# Side-chain swaps in a nanobody against a STAS-like domain protein

A cysteine sits in a loop of the target, a STAS-like domain-containing protein from an unclassified Rhodoferax, within a site built mostly of helices and strands. The binder facing it is a nanobody. All structures and outcomes here come from computation, and none has been measured in the laboratory.

Target sequence: MTTQIALHQYAIGRMLCMRCSAVPIRKTIELAFENEREVIVNFTGVEVTQSFVDELLGALILRDGPEIMQRLILKGCSEQTRGIVKFVAADRAEQFLLATH

Starting nanobody: QVQLVESGGGLVQAGASLRLSCAASGSTKGGLIITVGWYRQAPGKQRELVAAIEVLFNSENYADSVKGRFTISRDRAKNMVYLQMNSLKPEDTAVYYCNFKFLYGRGTYDSWGQGTQVTVSS

In silico complex, binder last:
Amino acid sequence: MTTQIALHQYAIGRMLCMRCSAVPIRKTIELAFENEREVIVNFTGVEVTQSFVDELLGALILRDGPEIMQRLILKGCSEQTRGIVKFVAADRAEQFLLATH
Amino acid sequence: QVQLVESGGGLVQAGASLRLSCAASGSTKGGLIITVGWYRQAPGKQRELVAAIEVLFNSENYADSVKGRFTISRDRAKNMVYLQMNSLKPEDTAVYYCNFKFLYGRGTYDSWGQGTQVTVSS
Repeated sequence: MTTQIALHQYAIGRMLCMRCSAVPIRKTIELAFENEREVIVNFTGVEVTQSFVDELLGALILRDGPEIMQRLILKGCSEQTRGIVKFVAADRAEQFLLATH
Repeated sequence: QVQLVESGGGLVQAGASLRLSCAASGSTKGGLIITVGWYRQAPGKQRELVAAIEVLFNSENYADSVKGRFTISRDRAKNMVYLQMNSLKPEDTAVYYCNFKFLYGRGTYDSWGQGTQVTVSS
């Protein structure tokens, strides 16, 4: 059974914009990874900021490397959200490479 | 570098099916895989996209000429990419290439296989 994390359950209104809002969600992802190969993160109905995405996903990439993204399925991303995710993932993957050679 | 090896090509009759496989091996060296896919090249023509998966969002894209007939899929655990080709037409005759696109720093890098021949006779 694959765990699905619906981001709208954490939003006030339609926005998730704060790093502090991302931290408990990231910890939920990390806990789910103990029991699941893949985790679904559902962005439907929610707009996000770069800061939120960086704390949610960027921190995972920086700690574990860009291959951790293969364990996530990102559903319901708007075009704006897709752009933010690509930017954050590229930036943190580059930083991971520089830190590890 | 990632090395890609295609298999599953061959000579078939029009209307038949084939399944292509692409095995990926080697190191990404911290690059982020963003697209996996299949391209094809017929003699005297340019290489063209057949099907691709945008990995971050698990979304599929197909050339118009193959929609409804071809299906791309991926086995993330085995680093395999597949192309199921149904209702083959002589126009599908080409060398089929597996492609992985990586985001590496701020640039992209493509890895290509050597290709597998698909020939569809009438």

Residues are numbered sequentially along each chain, not by an antibody scheme. In the nanobody's first binding loop, CDR1, Leu32 rests on the target's Pro66, Met69 and Ala89. In CDR2, Glu54 pairs with target Arg82 and Lys86, Leu56 meets target Met69, and Phe57 lies against the cysteine, Cys77, and its neighbours. In CDR3, Leu103 and Tyr104 touch target Ala90 and Leu97, respectively. Framework Arg76 forms a salt bridge with target Glu38. Each variant is made from, and compared with, the running best, initially this design.

1. S59A, in CDR2, leaves predicted binding about the same. Serine and alanine both only graze the target's Arg82, so the hydroxyl seems to contribute little. The starting design remains the running best.

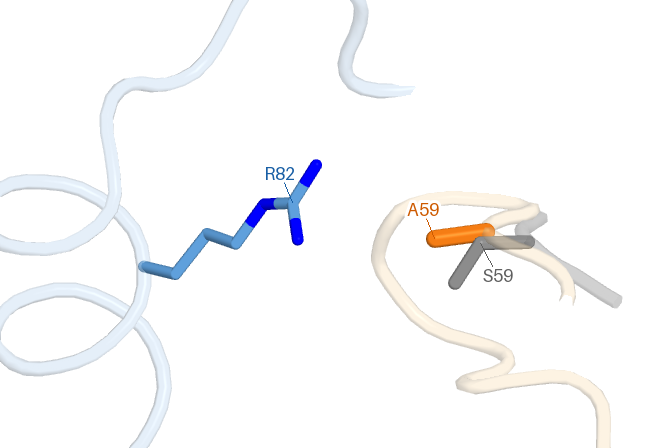
S59A is shown beside Arg82, with the old side chain gray, the new one orange and the target's residue blue. Only one of the repeated predictions is pictured each time, with dashes for its possible hydrogen bonds; the discussion ignores those that don't recur across predictions.

2. With L32F in CDR1 and N58D in CDR2, the variant is predicted to bind far better. Phe32 keeps the target's Pro66 and Met69 and trades Ala89 for Gln70. Asp58 brushes target Ile73 and Lys75, where asparagine has no lasting contact. Binder Gly30 and Arg106 gain backbone hydrogen bonds to target Glu67 and Glu94, and binder Arg76 settles against Glu38. A broad ring on the helix and a negative charge near a lysine may both help, but their shares cannot be separated. Both swaps are carried forward.

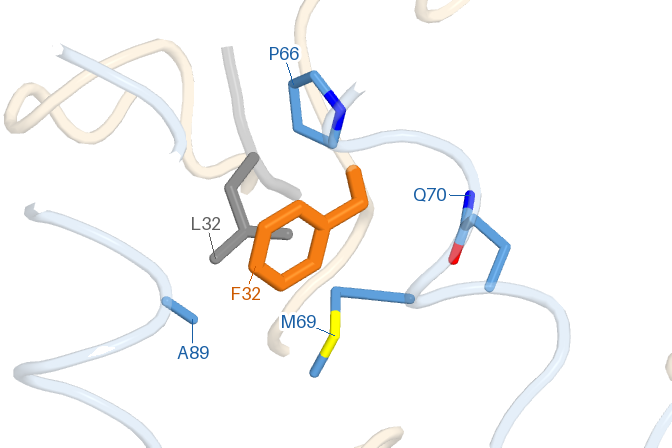
L32F is shown with target Pro66, Met69, Gln70 and Ala89.

3. D58K comes out far behind in the prediction. Lys58 lies against the target's Ile73, while binder Arg106 exchanges its backbone hydrogen bond to target Glu94 for a salt bridge. These contacts hardly explain so large a loss. A plausible cause is the reversed charge, now positive near the target's Lys75. Asp58 stays.

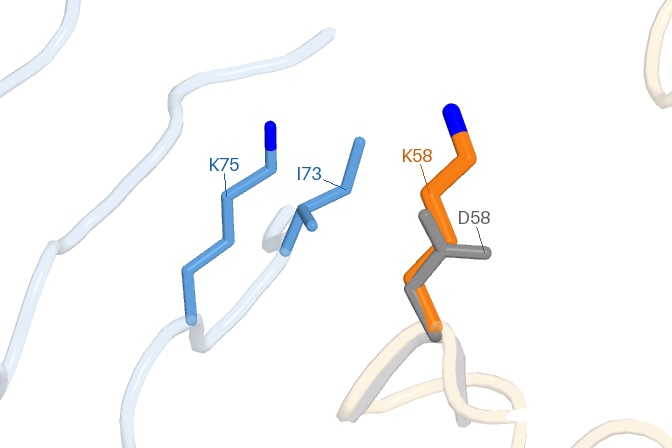
D58K appears beside target Ile73 and Lys75.

4. The predicted effect of S59T is neutral. In the running best, Ser59 hydrogen-bonds to the target's Arg82. Threonine only skims that residue, and binder Glu54 loses its salt bridge to it. These polar links appear dispensable, perhaps because water can replace them. The swap is not kept.

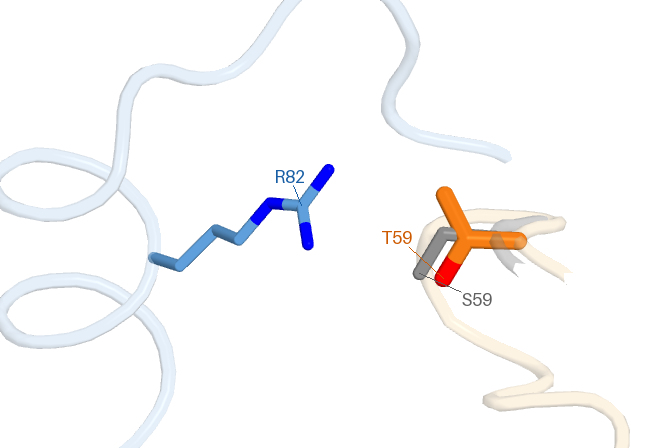
S59T is drawn next to target Arg82.

5. F57E is predicted to bind much more weakly. Phe57 covers the target's Leu74, Cys77, Arg82, Val85 and Lys86, spanning strand, loop and helix. Glutamate retains only Arg82, with which it forms a salt bridge. Binder Leu56 and Leu103 pick up target Lys86, but CDR1 loses contacts with target Glu67, Met69 and Gln70. A charge pair seems a poor substitute for covering this patch, where even arginine and lysine offer nonpolar stems. Phe57 stays.

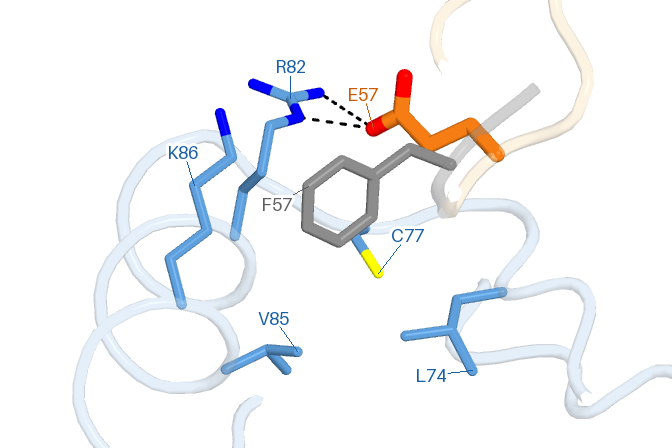
F57E is shown among target Leu74, Cys77, Arg82, Val85 and Lys86.

6. Together, T28Q in CDR1 and V55P in CDR2 are expected to help. Neither new residue makes much contact: Gln28 grazes target Glu67, as threonine does, and Pro55 comes just within reach of target Leu72 and Ile73. Elsewhere, binder Leu56 gains target Leu72, Leu103 gains target Ala89, and Arg106 forms a salt bridge with target Glu94. Proline restricts the backbone and may settle CDR2 against the strand, though neither swap is tested alone. This variant becomes the running best.

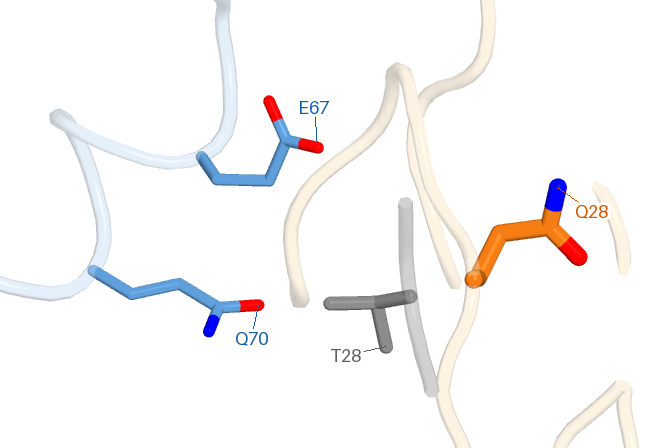
T28Q appears with target Glu67 and Gln70.

7. Combining G31K in CDR1 with S59W has a negative predicted effect. Lys31 remains as peripheral as glycine, while Trp59 leans on the target's Arg82. Binder Gln28 gains a hydrogen bond to target Gln70, but Ile33 loses its backbone bond there, and Phe32 slips off target Pro66 and Gln70. CDR1 may need glycine's flexibility, or tryptophan may be too bulky. Both swaps are dropped.

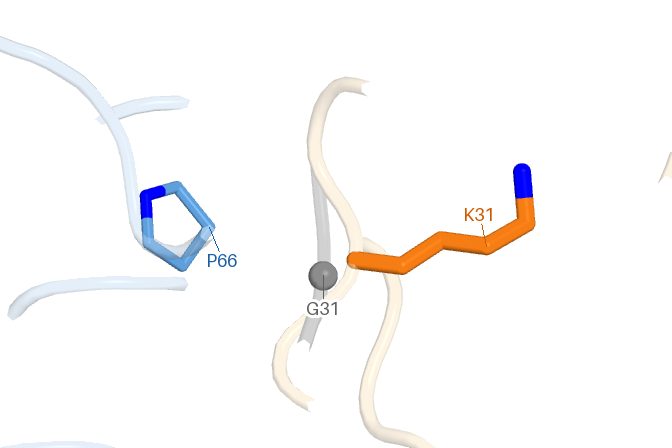
G31K is drawn near target Pro66.

8. G30L with E54Y comes out level in the prediction. Leu30 gives up glycine's backbone hydrogen bond to the target's Glu67 and reaches its Phe96 and Leu97. Tyr54 finds no stable partner, so the salt bridges to target Arg82 and Lys86 disappear. New nonpolar contact may offset the lost polar links, or neither may matter much. The running best is unchanged.

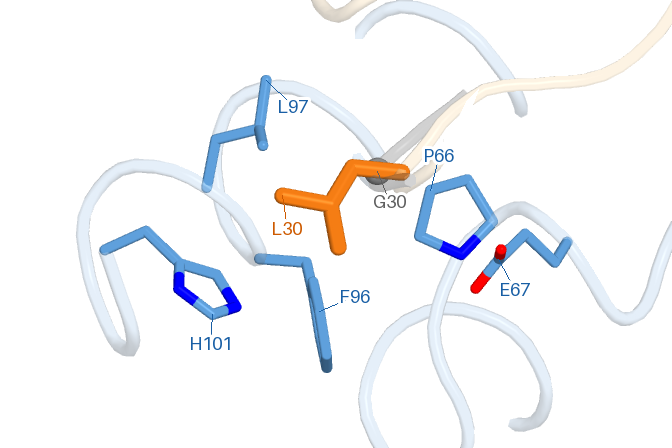
G30L is shown with target Pro66, Glu67, Phe96, Leu97 and His101.

9. The variant carrying Q28F and L56G is predicted to bind far worse. Position 28 only brushes target Glu67 either way. Gly56 preserves the backbone-to-backbone hydrogen bond with target Leu74 but loses leucine's side-chain contact with Met69, Leu72 and Leu74. Binder Ile33 and Leu103 also lose their links to target Gln70 and Ala89. Uncovering the hydrophobic patch is the likelier cause, although Phe28 cannot be cleared. Neither swap is kept.

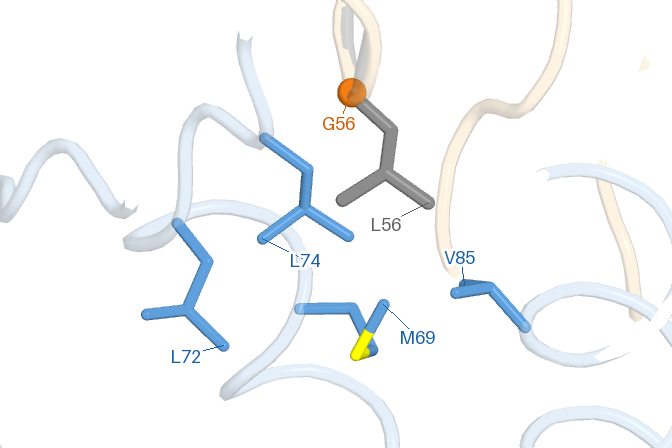
L56G appears among target Met69, Leu72, Leu74 and Val85.

10. F57L plus G105A, in CDR3, is expected to hurt. Leu57 reaches most of phenylalanine's partners but misses the target's Cys77, while Ala105 gains contact with target Glu94. CDR1 loses its backbone hydrogen bonds to target Glu67 and Gln70. Leucine may fill the patch less completely than a ring, or the added methyl group may shift the binder. The running best stands.

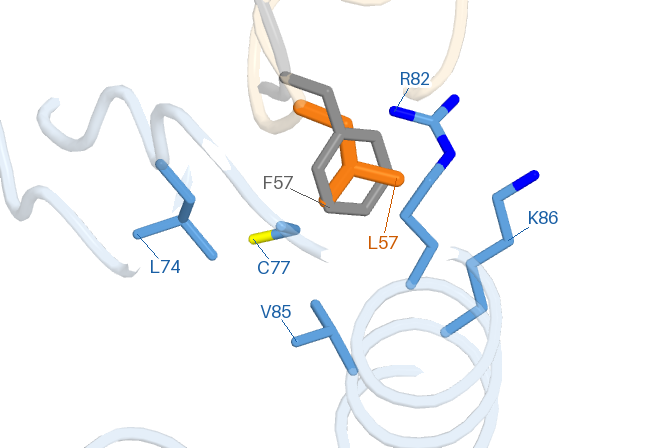
F57L is drawn against target Leu74, Cys77, Arg82, Val85 and Lys86.

11. G30Y and Y104W make no appreciable difference to predicted binding. Tyr30 keeps the backbone hydrogen bond to the target's Glu67 and adds contact with its Phe96 and Leu97. Trp104 rests on Leu97 just as tyrosine does. There seems to be room for large rings here, but extra contact need not bring a benefit. The swaps are set aside.

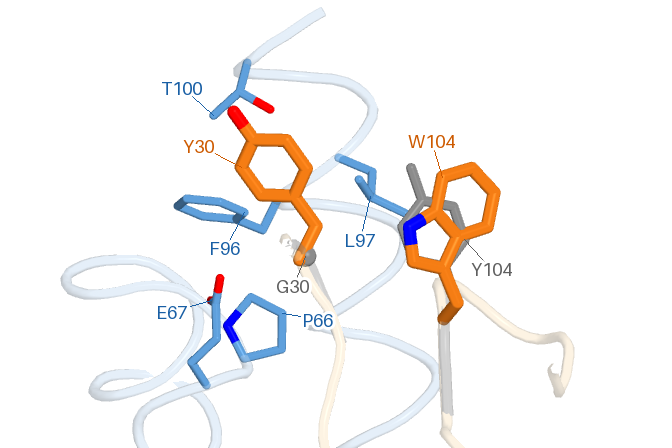
G30Y and Y104W are shown with target Pro66, Glu67, Phe96, Leu97 and Thr100.

12. With K29P, in CDR1, the prediction is essentially unchanged. Both residues merely skim the target's Glu67, suggesting that lysine's charge does little and that the loop tolerates proline here. Lys29 stays.

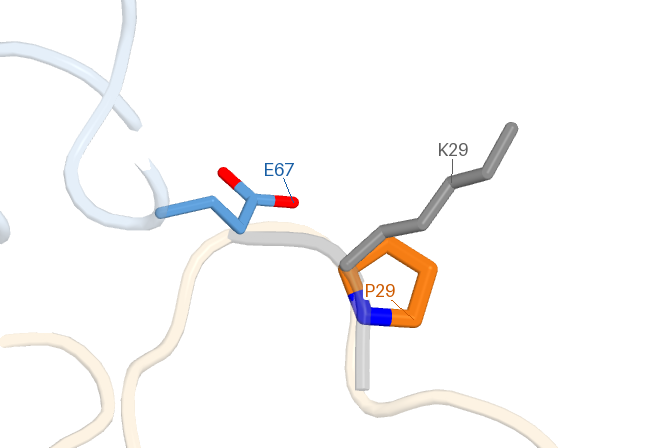
K29P appears beside target Glu67.

13. Pairing F32L with Y104I gives a variant predicted to bind more weakly. In the running best, Phe32 spans the target's Pro66, Met69, Gln70 and Ala89, whereas leucine holds only Met69. Ile104 scarcely reaches target Leu97, and binder Ile33 and Leu103 lose links to target Gln70 and Ala89. Both swaps replace a ring with a smaller side chain, and either could explain the loss. Neither is carried forward.

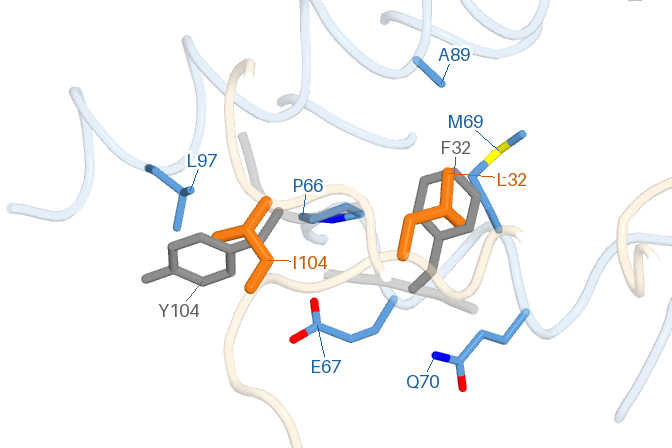
F32L and Y104I are drawn with target Pro66, Glu67, Met69, Gln70, Ala89 and Leu97.

14. F32Y with F57M comes out behind in the prediction. Tyr32 keeps all of phenylalanine's partners. Met57 retains the target's Cys77 but loses Lys86, and binder Leu103 leaves target Ala89. Flexible methionine may be an imperfect replacement for a flat ring, though tyrosine's hydroxyl could also carry a cost. Both phenylalanines remain.

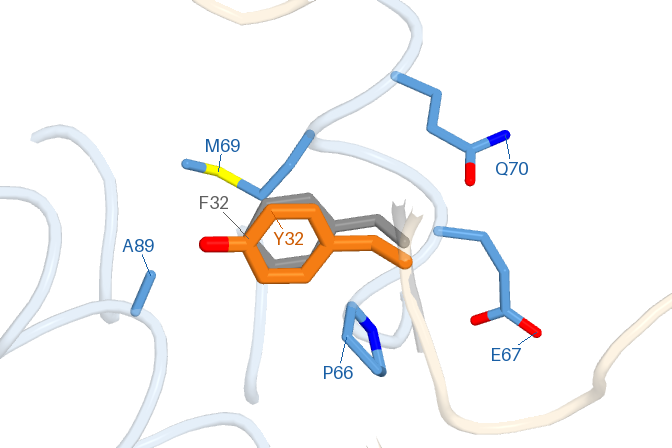
F32Y is shown among target Pro66, Glu67, Met69, Gln70 and Ala89.

15. For F32I and L56T together, the predicted effect is neutral. Ile32 holds the target's Pro66, Met69 and Ala89 but not Gln70. Thr56 keeps both the backbone bond and side-chain contact with target Leu74, while losing Met69 and Leu72. The thinner contacts do not explain the even result, which suggests that neither a ring at 32 nor leucine at 56 is essential. The running best does not change.

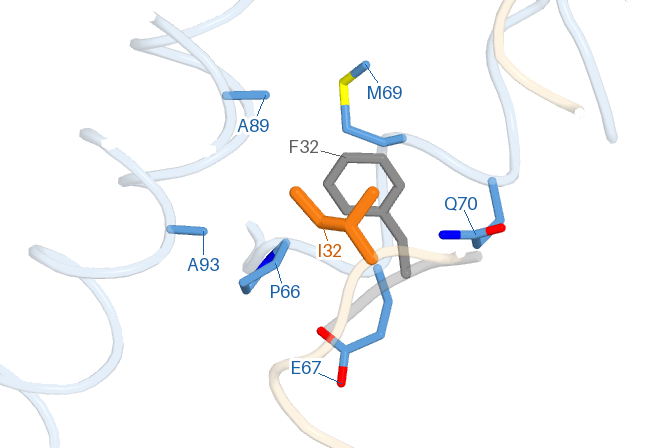
F32I appears with target Pro66, Glu67, Met69, Gln70, Ala89 and Ala93.

16. L56D and Y104A are expected to hurt badly. Asp56 still touches the target's Met69 and bonds to the Leu74 backbone, but it no longer nestles against Leu72 or Leu74. Ala104 hardly reaches target Leu97, and CDR1 loses its hold on target Gln70. Stripping water from a charge on a nonpolar surface is generally costly, and removing the ring at 104 may add to the damage. Both swaps are discarded.

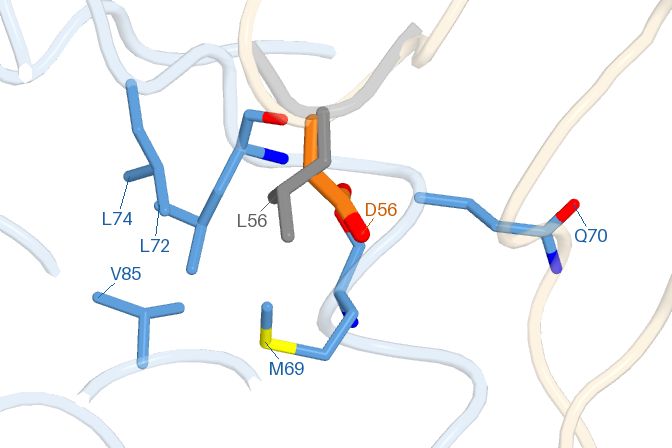
L56D is drawn among target Met69, Gln70, Leu72, Leu74 and Val85.

17. L103Q, in CDR3, is predicted to bind more tightly. Gln103 stays on the target's Ala90 but gives up Ala89, and binder Arg106 loses its salt bridge to target Glu94. The gain belongs to this single swap, yet the contacts do not account for it. A polar amide may simply suit this charged stretch of helix better than leucine does. The swap is kept.

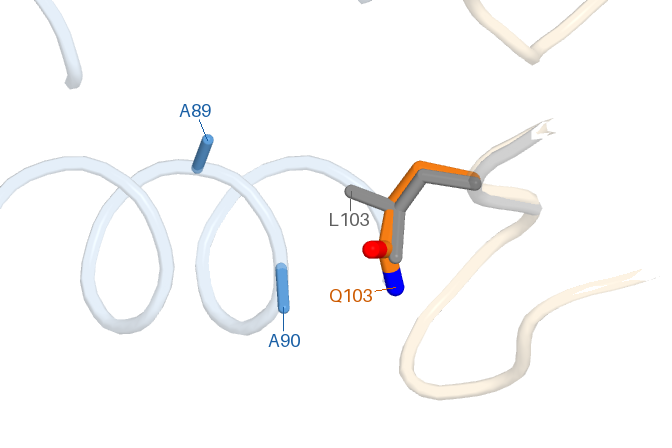
L103Q is shown beside target Ala89 and Ala90.

The overall best is variant 17, which carries T28Q, L32F, V55P, N58D and L103Q. It is predicted to bind far better than the starting nanobody, and its interface is modelled with confidence.

Final sequence: QVQLVESGGGLVQAGASLRLSCAASGSQKGGFIITVGWYRQAPGKQRELVAAIEPLFDSENYADSVKGRFTISRDRAKNMVYLQMNSLKPEDTAVYYCNFKFQYGRGTYDSWGQGTQVTVSS

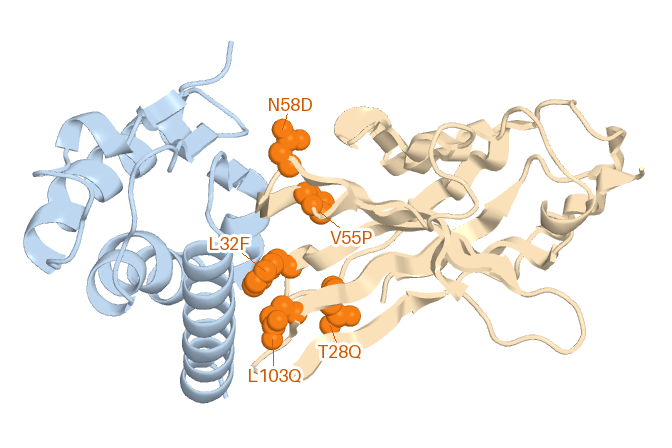
The whole final complex shows the target in pale blue and the binder in pale orange, with side chains that differ from the start as orange spheres.

Against this target, the predictions favor a hydrophobic centre in CDR2. Binder position 57 does best with phenylalanine across the target's Leu74, Cys77, Arg82, Val85 and Lys86. Position 56 suits an uncharged side chain that rests on target Leu74 alongside the backbone hydrogen bond: leucine, or threonine in the one pairing tried. Beside these, the best design has Pro55, which arrives together with Gln28, and Asp58 near target Lys75.

Around that centre, the predictions favor a bulky nonpolar residue at binder position 32 over target Pro66, Met69 and Ala89. Phenylalanine serves, as does isoleucine when paired with Thr56. In CDR3, they favor glutamine over leucine at 103, and probably an aromatic ring at 104 against target Leu97.

The clearest things to avoid are glutamate at binder position 57 and lysine at 58. Glycine or aspartate at 56, leucine or methionine at 57, smaller side chains at 104, and Lys31 with Trp59 also look unfavorable, though that evidence comes from paired swaps. The swaps tried at 29 and 30, and small ones at 59, are tolerated but bring no predicted gain.